Fitting a nanobody to a BrnT toxin

The surface this nanobody covers is a group of beta strands, together with a neighbouring loop and a helix near the end of the chain. It belongs to a bacterial toxin of the BrnT family. All the structures and binding effects described here are computed predictions, and none has been measured.

Target sequence: MKLEWDAAKAALNLQKHGVAFEDATRVFLDGGRIESYDGREAYGEDRWATIGQVYTAVLYVVYTVRHEDTIRIISARRALSHEQKQYREANA

Starting nanobody: QLQLVESGGGLVQAGGSMRLSCAASRNIGDYQMGWHRQAPGKQRELVAKIGFISIYYADSVKGRFTISRDNTKNTVYLQMNSLKVEDTAVYYCAAFDLGRFETYWGQGTQVTVSS

Computed backbone of the complex, before any changes:
């Protein structure tokens, strides 16, 4: 599995959400993470969301799956309270 | 509402095999599906999970259990091989809908592994 992102989007995400994409990549190491289909973009690119733990935080990460098992991170933020509740339920 | 019904549980000898099924009341292609278990006096634990791009197994079952799905039959399976007494539990099927923040659970099926 390879990870990639747009450097400009990563900088905006850090400014807006306080989450570095480098740290967000660790969400994929969380076996307890939950994932969902987020929709299909106009160019046929599917978007996915995952909720998982990174260090002491629970994050909500949006990504696409590219060629050859490459994951492209689109956005990352801390999970909202109801998202954190769903994460806990999925791991109980 | 999505309804989940587990089947295939029962009594099996240690070292044996068993296959659990989870039938869903509608299309499961948009859900992350999982198997959880609860042994007597223990907290429920995640056993295996099948998502859109990944499959997860708890360390205690890795190499022995296999999760799979058949979206045309709206069914999720758990193939359990090399069963141990420690695998004795009620096994629950679960579906996770992140978009609606809903979690759906089956009623469970008992698996008992005798020595």
């Amino acid at each position: 599995m390879k990870l990639e992102w747009d450097a400009a989007k990563a900088a905006l995400n850090l400014q807006k959400h306080g989450v570095a994409f480098e740290d967000a990549t660790r969400v994929f190491l969380d076996g307890g993470r939950i994932e969902s289909y987020d929709g299909r973009e106009a160019y046929g690119e599917d978007r996915w969301a995952t909720i998982g733990q990174v260090y002491t935080a629970v994050l909500y990460v949006v990504y696409t799956v590219r060629h050859e098992d490459t994951i492209r991170i689109i956005s990352a933020r801390r999970a909202l309270s109801h998202e954190q509740k769903q994460y806990r339920e999925a791991n109980a | 509402q999505l309804q989940l019904v587990e089947s295939g549980g029962g009594l099996v000898q240690a070292g044996g095999s068993m296959r659990l099924s989870c039938a869903a009341s509608r299309n499961i292609g948009d859900y992350q599906m999982g198997w959880h278990r609860q042994a007597p006096g223990k907290q429920r634990e995640l056993v295996a999970k099948i998502g859109f791009i990944s499959i997860y197994y708890a360390d205690s079952v890795k190499g022995r259990f296999t999760i799979s799905r058949d979206n045309t039959k709206n069914t999720v399976y758990l193939q359990m091989n090399s069963l141990k007494v420690e695998d004795t539990a009620v096994y629950y099927c679960a579906a996770f809908d992140l978009g609606r923040f809903e979690t759906y659970w089956g009623q469970g099926t008992q698996v008992t592994v005798s020595s």

Residues are numbered sequentially along each chain, not by an antibody scheme. At the start, the binder's CDR1 and CDR2 loops meet the target around Gly31 to Ser36, while CDR3 spans the strands and the helix that carries Gln86. Each round makes its swaps on the best design so far.

Round 1. Which way, if any, does binding move with Ser54Arg?

Prediction: Downward; binding deteriorates. The binder's Ser54, in CDR2, hydrogen bonds to the target's Arg33. With arginine there, the nanobody cannot be placed reliably. A long, positive side chain is probably a poor neighbour for another arginine, and Ser54 stays.

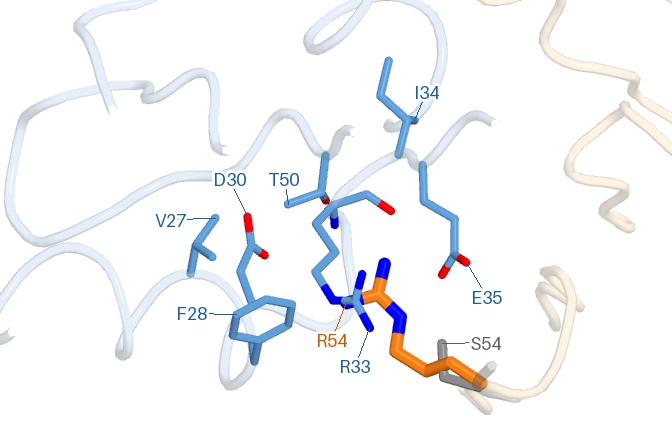
Ser54Arg is laid onto the earlier design's pose, with the old side chain gray, the new one orange, and target residues including Phe28, Arg33 and Glu35 blue. These views use one predicted model apiece and draw its polar contacts as dashes; the discussion ignores those that don't recur across predictions.

Round 2. Asp97Ser: keep or toss, as far as binding goes?

Prediction: Either; binding is about the same. This CDR3 residue bonds to the target's Gln86 through its backbone, which serine does too. The binder's Gln32 loses its packing against the target's Glu35, at no evident cost. The swap is not carried forward.

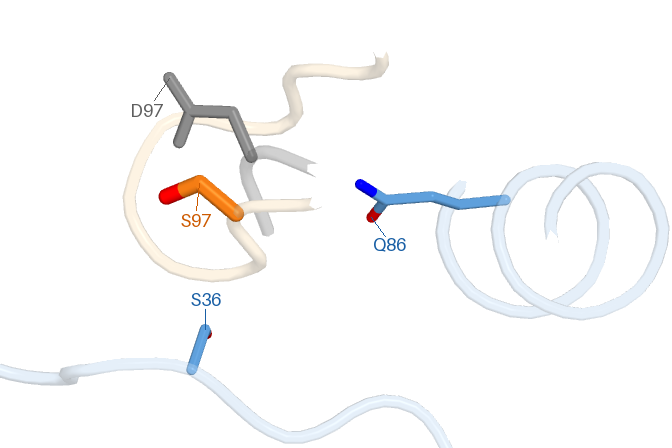
Asp97Ser is shown with the target's Ser36 and Gln86.

Round 3. Is binding tighter or looser after Leu98Asp?

Prediction: Looser. Leu98, in CDR3, rests against the target's Ile34, Ser36, Ala49 and Ile51, a largely nonpolar patch on the strands. The variant yields no trustworthy structure of the complex, but burying a charge on such a patch is likely to be costly. Leucine stays.

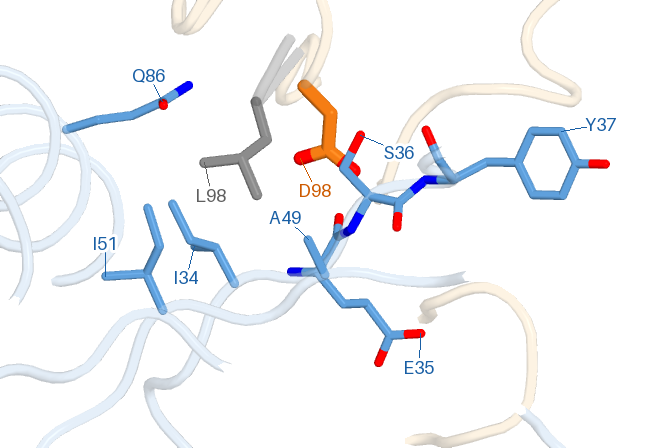
Leu98Asp is laid onto the earlier design's pose, near the target's Ile34, Ser36, Ala49 and Ile51.

Round 4. Should Leu98His be a priority when choosing binders to make?

Prediction: No; binding falls. Histidine offers bulk, but as a flat, polar ring, which may suit the target's Ile34 and Ile51 less well than leucine's branched hydrocarbon. Its own contacts are too uncertain to describe, and the swap is dropped.

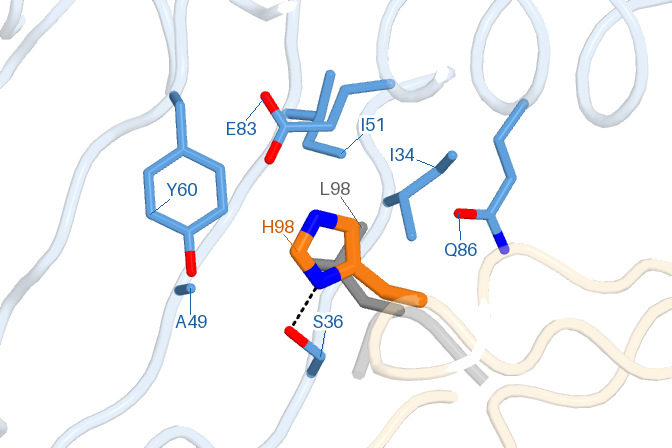
Leu98His is shown with the target's Ile34, Ala49, Ile51 and Tyr60.

Round 5. Does Leu98Gly leave binding increased, decreased or unchanged?

Prediction: Decreased. Glycine removes the side chain that covers the nonpolar patch and makes the loop more flexible. Either could be responsible, since no dependable binding arrangement emerges. The starting nanobody remains the best design so far.

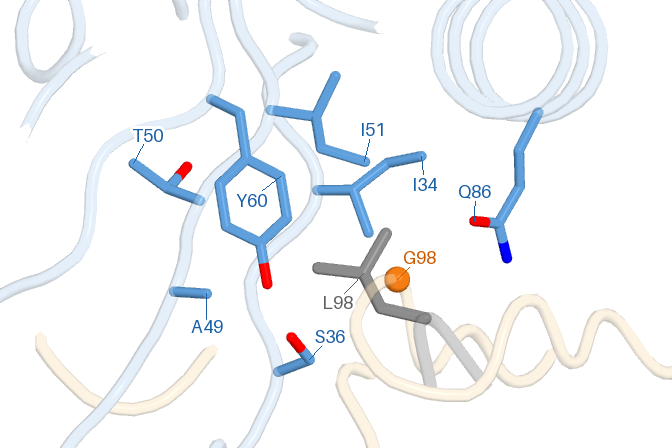
Leu98Gly is shown with the target's Ile34, Ala49, Thr50 and Ile51.

Round 6. What does Lys49Gln do to binding strength?

Prediction: It decreases. Lys49, in CDR2, hydrogen bonds to the backbone of the target's Gly31, Gly32 and Arg33. Glutamine is shorter and uncharged, so it may fail to gather those backbone oxygens, although the variant's position on the target is unresolved. Lysine stays.

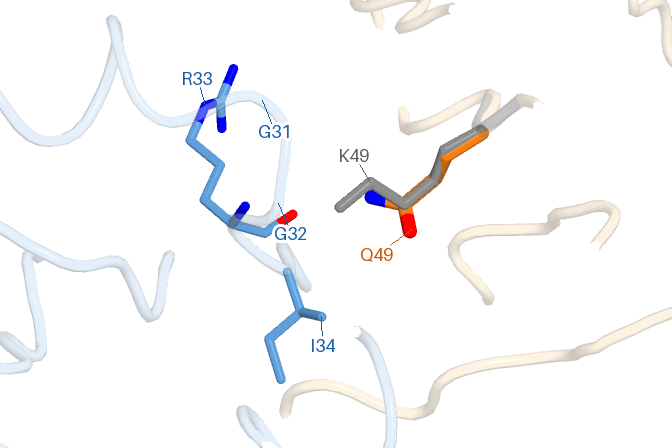
Lys49Gln is laid onto the earlier design's pose, beside the target's Gly31, Gly32, Arg33 and Ile34.

Round 7. In which direction does binding go with Asp30Asn and Phe101Asn together?

Prediction: Upward; binding improves. In CDR1, Asp30 has no consistent contact, whereas the neutral Asn30 lies against the target's Tyr37. In CDR3, Phe101 touches the target's His82 and Glu83, and the smaller Asn101 keeps only His82. The binder's His36 also gains contact with the target's Ala90.

An amide may sit beside a tyrosine ring more comfortably than a carboxylate does, but neither swap is tested alone, so neither can take the credit. Both are carried forward.

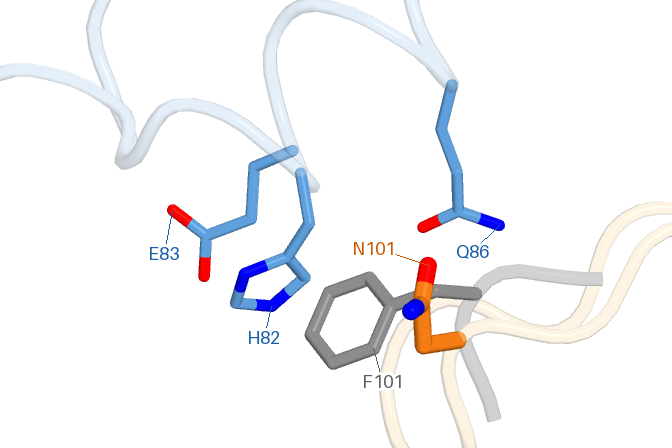
Phe101Asn is shown with the target's His82, Glu83 and Gln86.

Round 8. Is Phe52Arg one to keep or to toss?

Prediction: Keep; binding improves greatly. Phe52, in CDR2, lies against the target's Glu35, Ser36 and Trp48, and its backbone bonds to Glu35. Arg52 retains that bond and the Trp48 contact, reaches Val65, and forms a salt bridge with Glu68. Arginine seems to do two jobs here, packing with its long stem and pairing with its charged tip.

The binder's Asn30 also gains a backbone-to-backbone bond with the target's Tyr37, while its Gln32 and Ser54 lose bonds to Glu35. Arg52 joins the best design so far.

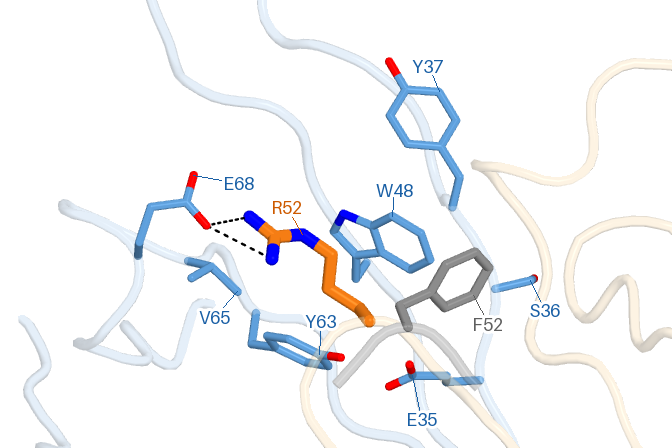
Phe52Arg is shown with the target's Glu35, Trp48, Val65 and Glu68.

Round 9. Tighter or looser with Leu98Ser?

Prediction: Much looser. Leu98 now nestles against the target's Ile34, Glu35, Ala49, Thr50 and Ile51, and its backbone bonds to Ser36. Small, polar serine presumably leaves much of that surface uncovered, and the variant finds no convincing fit. Leucine is retained.

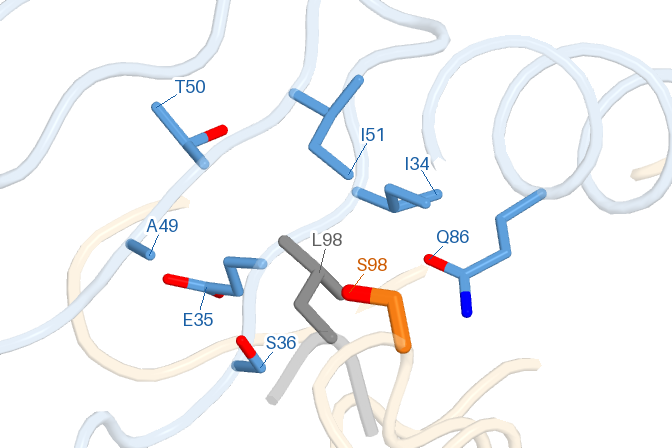
Leu98Ser is shown with the target's Ile34, Ser36, Ala49 and Ile51.

Round 10. Does Asp97Thr belong high on the list of binders to make?

Prediction: No; binding falls sharply. Asp97's backbone bond to the target's Gln86 does not explain this, and the variant has no reliable placement to inspect. Since serine is tolerated in the starting design, one possibility is that threonine's branching close to the backbone distorts the loop beside the binder's Leu98. Aspartate stays.

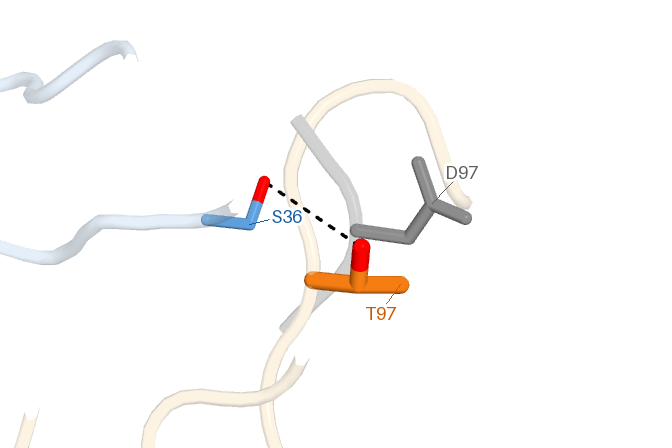
Asp97Thr is shown with the target's Ser36.

Round 11. Is binding increased, decreased or unchanged by Arg52Tyr?

Prediction: Greatly decreased. Tyrosine preserves the backbone bond to the target's Glu35 and the packing against Trp48 and Val65, but loses the salt bridge to Glu68. The binder's Asp97 also lets go of the target's Gln86. New bonds to Glu35 from the binder's Gln32, Ile53 and Ser54 do not compensate, which suggests that the charge pair matters. Arginine stays.

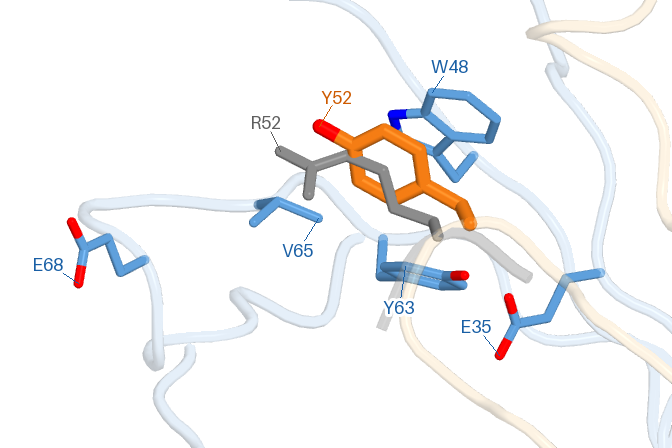
Arg52Tyr is shown with the target's Glu35, Trp48, Val65 and Glu68.

Round 12. How does Leu98Gln affect binding strength?

Prediction: It decreases steeply. Glutamine is close to leucine in size, but would bring a polar amide to the target's Ile34, Ala49 and Ile51. No credible bound structure results. Size alone appears insufficient on this patch, and the swap is discarded.

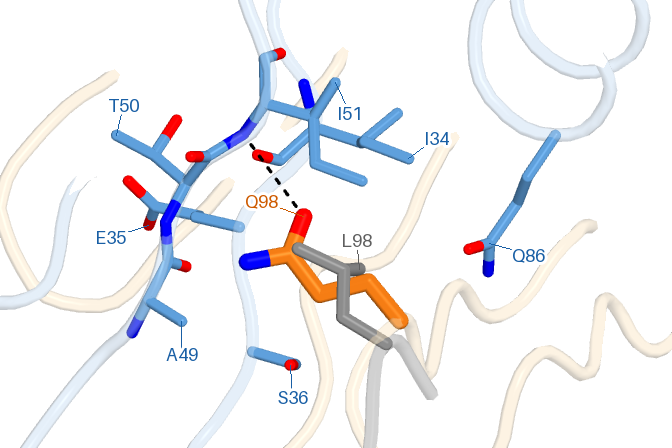
Leu98Gln is shown with the target's Ile34, Ala49, Thr50 and Ile51.

Round 13. Which way does Arg52Gln shift binding, if at all?

Prediction: Downward, by a long way. Gln52 keeps the backbone bond to the target's Glu35 and still touches Trp48, but loses Val65 and Glu68. The binder's Asn30 also parts from the target's Tyr37. Like phenylalanine and tyrosine, glutamine has no positive charge to offer Glu68, which is plausibly their shared weakness. Arg52 remains.

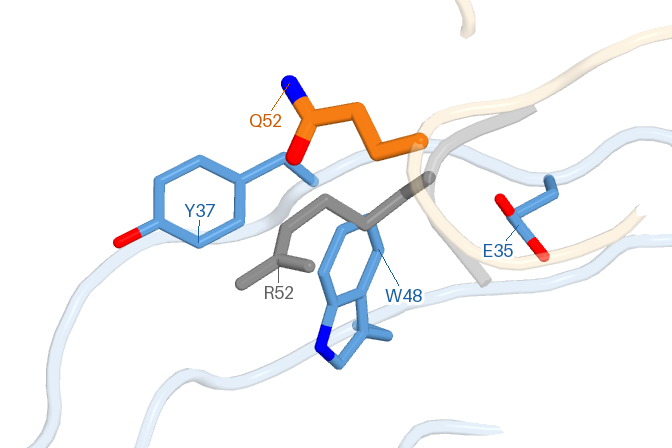
Arg52Gln is shown with the old binder laid onto the new pose, beside the target's Glu35, Tyr37 and Trp48.

Round 14. Gly29Tyr with Leu98Tyr: keep or toss?

Prediction: Toss; binding worsens greatly. Gly29, in CDR1, only grazes the target's Trp48, whereas Tyr29 leans on Trp48 and Asp46 and hydrogen bonds to the latter. Tyr98 keeps only Ile34 among leucine's partners on the strands, and instead touches the target's Ala90 and bonds through its backbone to Gln86. The binder's Asn30 and Gln32 lose bonds to the target's backbone.

The other swaps at position 98 make the loss of leucine the likelier cause, but the two effects cannot be separated. Neither swap is kept.

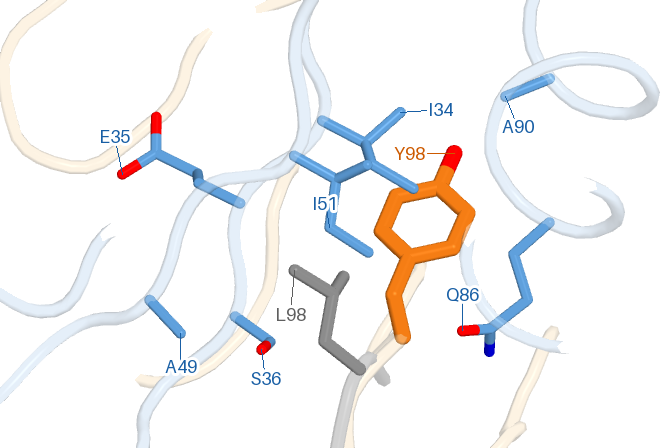
Leu98Tyr is shown with the target's Ile34, Ile51, Gln86 and Ala90.

Round 15. Does Ile53Leu make binding tighter or looser?

Prediction: Neither, really. Ile53, in CDR2, sits against the target's Phe28 and Ile71, while Leu53 sits against Val65 and Ile71. The binder's Ser54 loses its bond to the target's Arg33. This looks like an even trade between similar nonpolar side chains, and isoleucine stays.

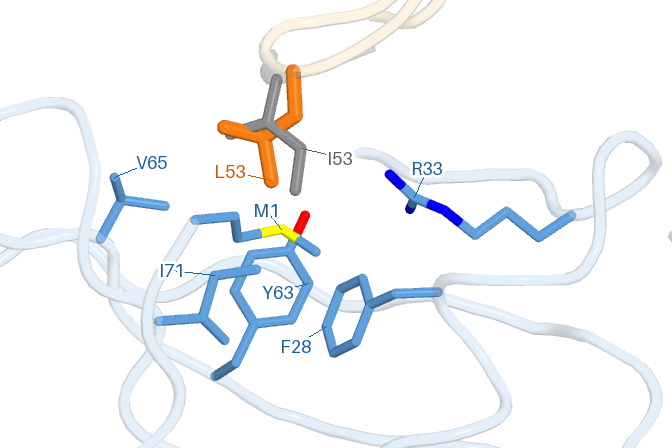
Ile53Leu is shown with the target's Phe28, Arg33, Val65 and Ile71.

Round 16. Is Asp97His worth prioritizing?

Prediction: No; binding falls. Histidine keeps the backbone bond to the target's Gln86, and adds contact with Ser36 and a bond to the backbone of Tyr37. Elsewhere the binder's Gln32, Lys49 and Ile53 gain hydrogen bonds, but Gln32 loses its bond to the target's Arg33 and Ile53 leaves Phe28. These mixed changes do not clearly account for the decline. The swap is dropped.

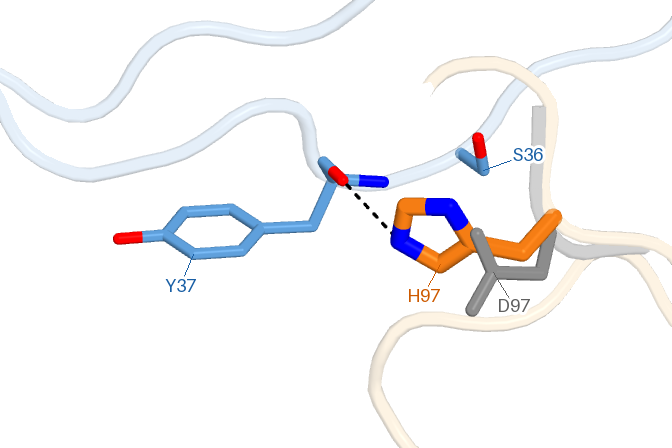
Asp97His is shown with the target's Ser36 and Tyr37.

Round 17. What is the impact of Thr103Asn on binding strength?

Prediction: It increases. Thr103, in CDR3, hydrogen bonds to Gln86 on the target's helix. Asn103 both bonds to that residue and packs against it, perhaps because its amide reaches a little farther. The gain comes even though the binder's Gln32 loses contact with the target's Ile34 and its Lys49 loses the bond to Gly32. The swap is kept.

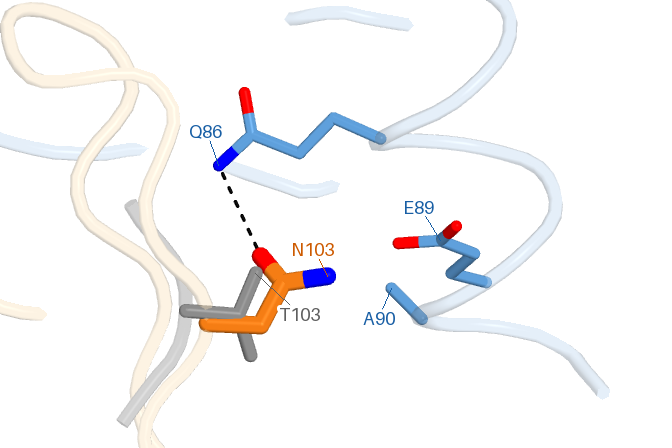
Thr103Asn is shown with the target's Gln86, Glu89 and Ala90.

The best design overall carries Asp30Asn, Phe52Arg, Phe101Asn and Thr103Asn. It is predicted to bind far better than the starting nanobody, and its interface is modelled with confidence.

Final sequence: QLQLVESGGGLVQAGGSMRLSCAASRNIGNYQMGWHRQAPGKQRELVAKIGRISIYYADSVKGRFTISRDNTKNTVYLQMNSLKVEDTAVYYCAAFDLGRNENYWGQGTQVTVSS

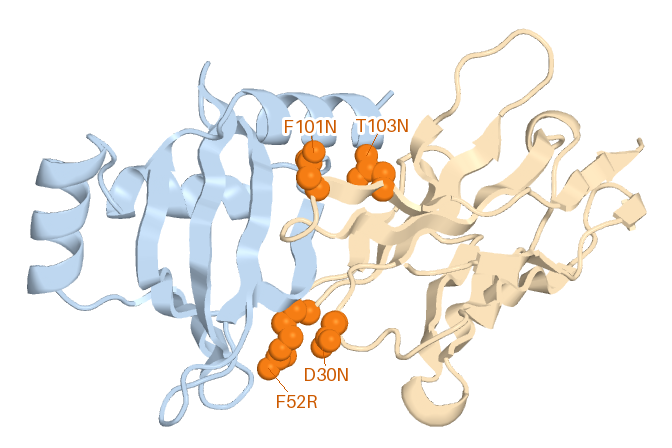
The whole final complex is shown with the target pale blue, the binder pale orange, and the side chains that differ from the start as orange spheres.

So what does this target want from a binder? Above all, the predictions favor leucine at position 98 and arginine at position 52. Leucine covers the nonpolar patch formed by the target's Ile34, Ala49 and Ile51. Arginine lies along the target's Trp48 and Val65 and pairs with Glu68.

Around those anchors, they favor lysine at 49 to hold the target's loop backbone, a nonpolar isoleucine or leucine at 53 near the target's Ile71, and serine over arginine at 54. Asparagine is preferred to threonine at 103, where it joins the backbones of binder residues 97 and 102 in engaging the target's Gln86. Asparagines at 30 and 101 are favored as a pair, with their separate contributions unknown.

The predictions argue against charged, polar or tiny residues at 98, neutral replacements at 52, glutamine at 49, and a bulky positive residue at 54 beside the target's Arg33. At 97 they accept aspartate or serine and disfavor histidine and especially threonine, so even a residue that meets the target through its backbone needs its side chain chosen with care.